The starting design is a 65-residue minibinder that lays a strand and a helix against its target, the internal region of a signal transduction histidine kinase domain-containing protein from Paenibacillus sp. Soil766.

Target sequence: MGIVKYLADMFRYAVKTNLEEVTIVNELKHVLNYMMIMNYRTGWDFEIDVIIPPEYLLRNMVRLTLQPHVENVFQHAFPDGLEPHHYIRIDAYIEDGEFIVTVEDNGVGMTNTRLNELTEKLKLNKLLDLEPGHKGGIGLVNVHRRIQMVYGEAFGLSIESETLTRTRMLLRMPST

Starting design: MIIINFDDALLMLLKIAEYAKKYNDDEVLRLRIKIKKIKKNDDDDDDDDDVFVLIVDIDFVKKKK

The binder's second strand pairs with a target strand, with L29, L31 and I33 making backbone hydrogen bonds to the target's I52, V50 and I48. The binder's helix covers the target's V25, L57 and L58, while its loop residue F6 sits among the target's Y6, L32, N33 and M36. All structures and binding changes here are computed, not measured.

What happens when the binder takes I35->P and K63->R?

Prediction: The pair is predicted to improve binding, and both mutations are kept. In the second strand, proline retains isoleucine's contacts with the target's L32, M35 and M36. The salt bridge from loop position 63 moves from the target's E55 to D91, and the binder's K37 gains contacts with the target's N39 and Y40. Neither mutation can be credited alone.

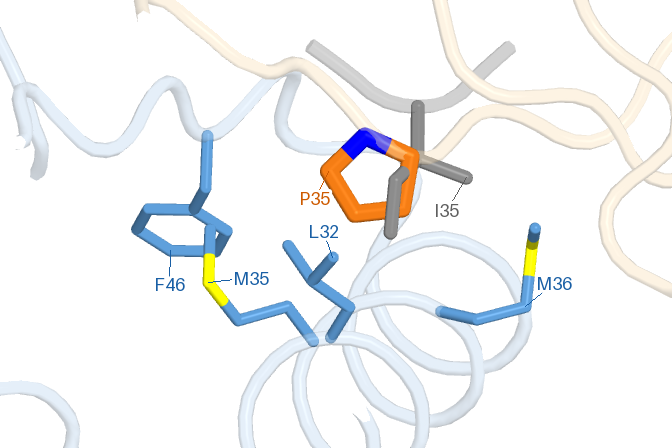
I35->P beside the target's L32, M35, M36 and F46, with the old side chain gray, the new one orange and target residues blue. Dashes in these pictures mark polar contacts in a single prediction; the text goes by what most predictions agree on, which may be fewer bonds.

How do A17->T and I33->T affect the best design so far?

Prediction: They bring a large predicted loss and are dropped. No reliable binding arrangement emerges. Helix residue A17 previously rested on the target's L57 and L58, and I33 on its L32. Threonine's hydroxyl may be unwelcome at either hydrophobic site.

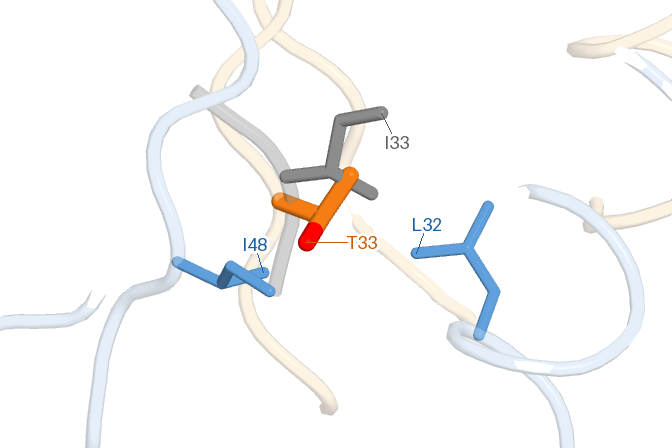
I33->T with the target's L32 and I48.

What about A20->G in the helix with V53->I in the third strand?

Prediction: Predicted binding is about unchanged, so neither is adopted. Without alanine's methyl group, position 20 only grazes the target's P54. Position 53 has little contact with the target's M36 either way. Both positions seem peripheral.

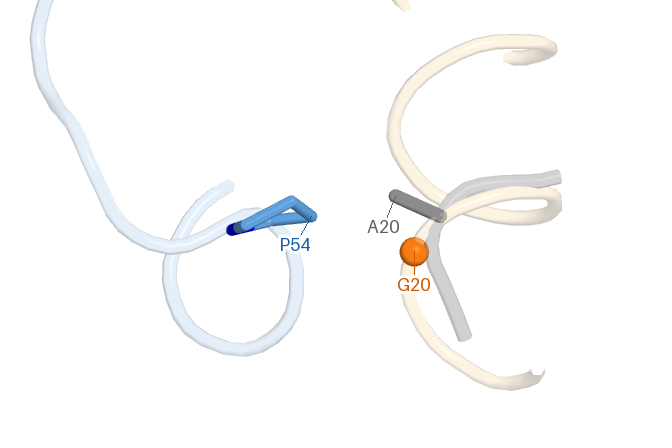
A20->G next to the target's P54.

What follows from F6->K and R30->E?

Prediction: Binding is predicted to diminish sharply, and the pair is discarded. The complex cannot be placed with confidence. Lysine replaces a ring nestled against the target's Y6, L32, N33 and M36. Glutamate reverses the charge that paired with the target's D49, probably turning attraction into repulsion.

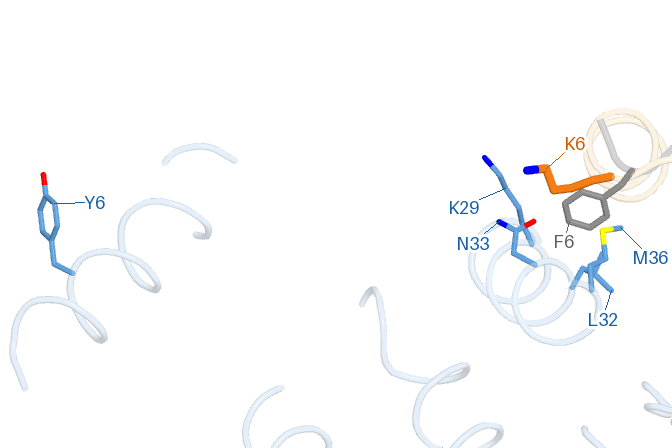
F6->K among the target's Y6, K29, L32, N33 and M36.

How does the binder fare with P35->D and L54->I?

Prediction: The variant is predicted to impair binding severely and is set aside. Its placement is uncertain. Aspartate brings charge to where proline met the target's hydrophobic L32, M35 and M36, a likely cost. The subtler third-strand mutation could also disturb contact with that same L32.

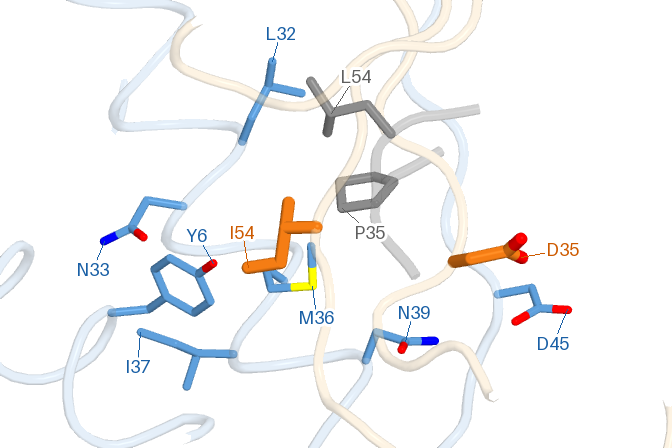
P35->D and L54->I laid onto the earlier design's pose, with the target's Y6, L32, N33, M36, I37, N39 and D45.

What do K37->D and F52->M do?

Prediction: A large predicted loss rules them out. Shorter and oppositely charged, D37 hardly reaches the target's N39 and Y40. In the third strand, methionine keeps the target's I3, Y6 and M36 but loses G2 and Y40, perhaps covering less than the ring did. The binder also loses D7's hydrogen bond to the target's Y6 and K36's salt bridge to its D45.

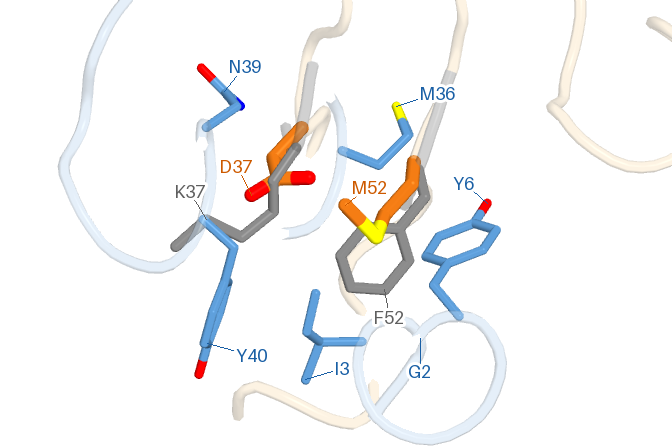
F52->M and K37->D with the target's G2, I3, Y6, M36, N39 and Y40.

What is the effect of K21->I and V28->M?

Prediction: Together they are predicted to boost binding, and both join the best design so far. In the helix, lysine only brushed the target's L58, whereas isoleucine settles against P54, E55 and L58. In the second strand, the longer methionine adds the target's I51 to contacts with I52 and P53. Either or both may help by burying more nonpolar surface.

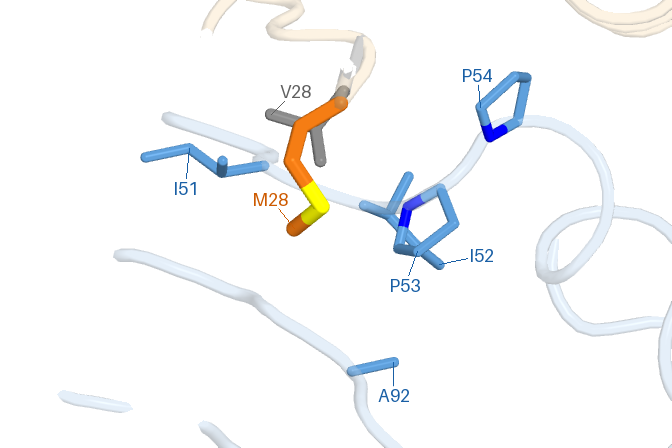
V28->M with the target's I51, I52, P53, P54 and A92.

What happens when F6->K is paired with R32->K?

Prediction: This is predicted to impair binding, and neither mutation is kept. The binder's F6 touched the target's Y6, K29, L32, N33 and M36, but lysine retains only M36. On the second strand, K32 keeps the target's E47 and loses D49. The emptied site around position 6 is a plausible cause, though not an isolated one.

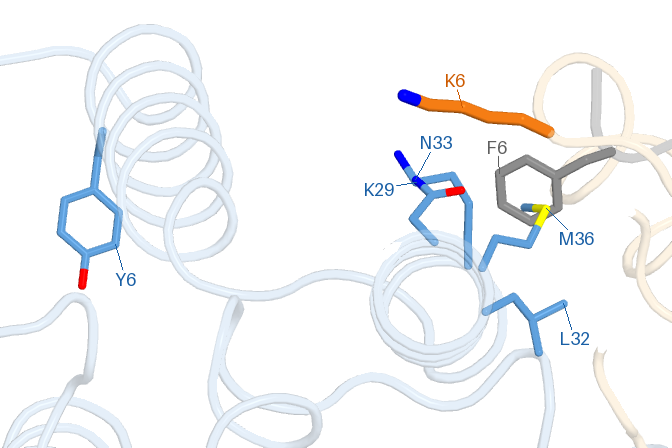
F6->K with the target's Y6, K29, L32, N33 and M36.

How does the design respond to F6->L and I33->A?

Prediction: The result is a predicted loss, so the best design so far stands. Leucine preserves most of the ring's contacts, missing the target's K29. Alanine keeps the backbone bond to the target's I48 but no longer reaches L32, and the binder's helix contacts shift. Staying hydrophobic appears insufficient when both side chains shrink.

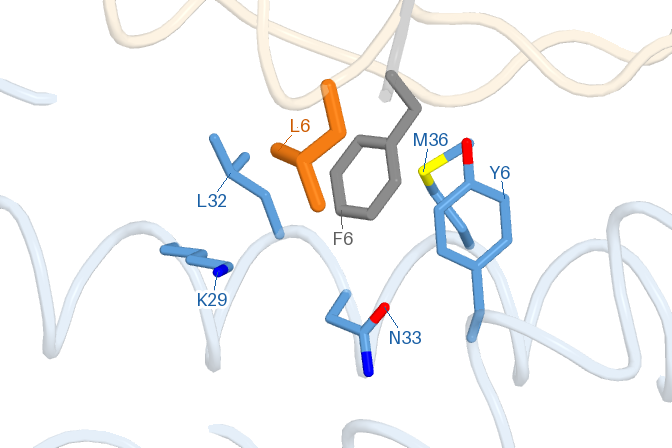
F6->L among the target's Y6, K29, L32, N33 and M36.

What comes of L10->V and R30->L?

Prediction: They are predicted to diminish binding greatly and are not retained. Helix position 10 trades the target's V25 and N26 for K29. L30 still lies on the target's I51 but cannot form a salt bridge with D49. It also removes a positive charge near the target's R89, yet any relief seems outweighed by the pair's costs.

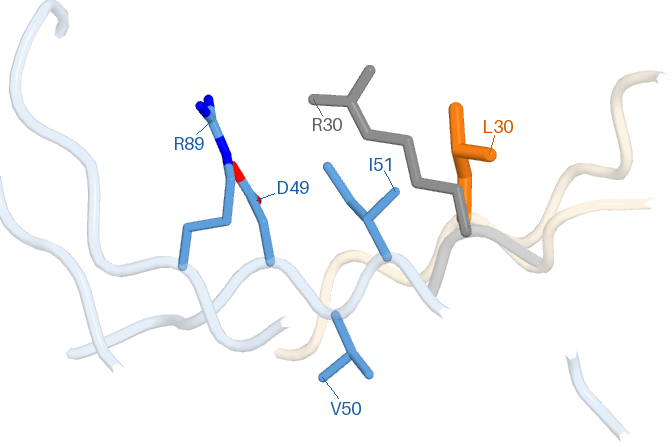
R30->L with the target's D49, V50, I51 and R89.

And R30->A with I33->N?

Prediction: This gives a large predicted loss, and both are dropped. No dependable complex is modelled. Alanine gives up the charge that met the target's D49, while asparagine brings a polar amide toward its L32. Both changes probably weaken the side-chain support for the paired strands.

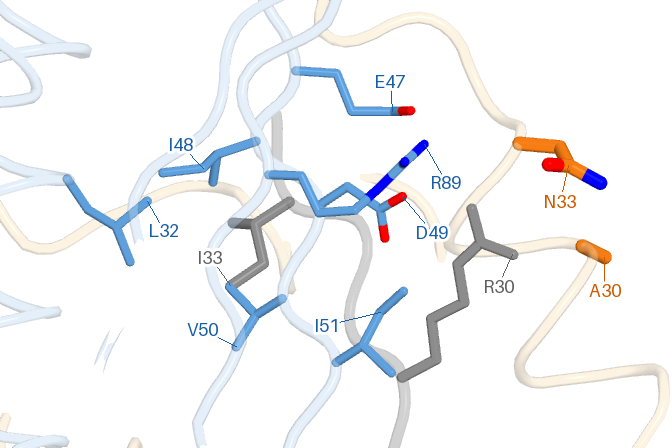
I33->N and R30->A laid onto the earlier design's pose, with the target's L32, E47, I48, D49, V50, I51 and R89.

What if F6->K comes with K36->V?

Prediction: Predicted binding falls steeply, and the variant is discarded. The binder's K6 only skims the target's N33 and M36. Its V36, in the second strand, loses the salt bridge to the target's D45. The loss exceeds that of F6->K with R32->K, hinting that this bridge matters.

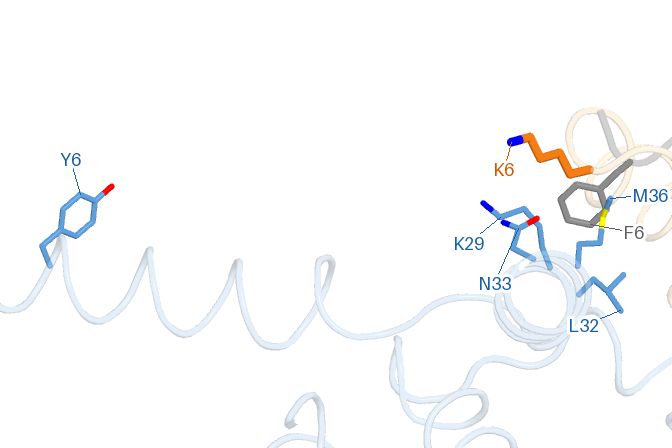
F6->K shown against the target's Y6, K29, L32, N33 and M36.

How do L31->V and P35->M turn out?

Prediction: They are predicted to impair binding heavily and are left behind. The binder's position becomes uncertain. L31 bonded to the target's V50 through its backbone, which valine could also do, and methionine seems chemically suited to the target's M35 and M36. The earlier contacts do not explain this result.

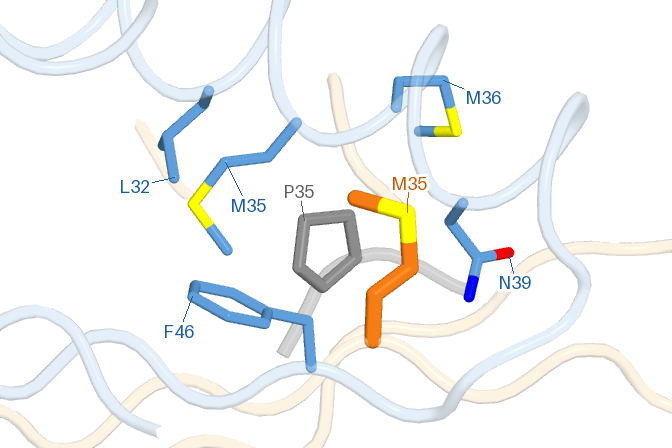
P35->M with the target's L32, M35, M36, N39 and F46.

What do F6->G and I21->K bring?

Prediction: They bring a large predicted loss and are not adopted. Glycine has no side chain to fill the ring's site, leaving just a backbone hydrogen bond to the target's Y6. Lysine at 21 loses the target's P54 and E55 and again only brushes L58. Hydrophobic coverage shrinks at two separate sites, which likely explains the drop.

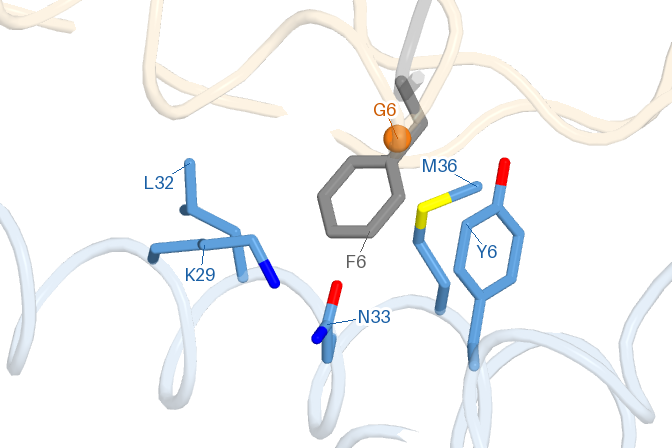
F6->G with the target's Y6, K29, L32, N33 and M36.

What is the outcome of R32->K and F52->T?

Prediction: The pair is predicted to diminish binding, so neither is kept. K32 holds both of arginine's partners, the target's E47 and D49. Threonine retains only the target's M36, losing G2, I3, Y6 and Y40, and the binder's K34 loses its salt bridge to the target's D45. The missing ring is the likelier cause.

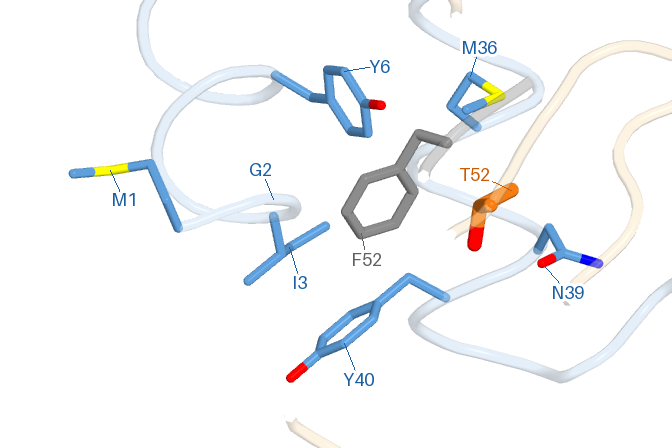
F52->T with the target's M1, G2, I3, Y6, M36, N39 and Y40.

The best design overall carries K21->I, V28->M, I35->P and K63->R. It shows a large predicted gain over the start and a confidently modelled interface, in which R63 pairs with the target's E55.

Final design: MIIINFDDALLMLLKIAEYAIKYNDDEMLRLRIKPKKIKKNDDDDDDDDDVFVLIVDIDFVKRKK

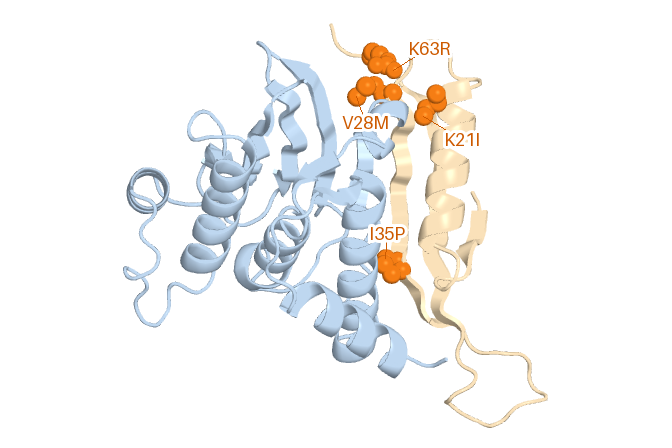
The whole final complex, with the target pale blue, the binder pale orange and side chains that differ from the start as orange spheres.

For this target, the predictions favor a paired strand flanked by hydrophobic contacts, though every mutation was tested with a partner, so individual roles are inferred. Binder positions 29, 31 and 33 supply the backbone bonds, with leucine favored at 31. Phenylalanines at 6 and 52 cover the target's Y6 and M36, and D7 hydrogen-bonds to Y6. Nonpolar I33, P35 and L54 suit the target's patch of L32, M35 and M36, while I21 and M28 cover the area around its P53 and P54. Positive side chains are favored at 30, facing the target's D49, and at 34 and 36, facing its D45.

The predictions argue against replacing either ring with a smaller or charged residue, putting polar groups at 17, 33 or 35, and removing the positive charge at 30, 36 or 37.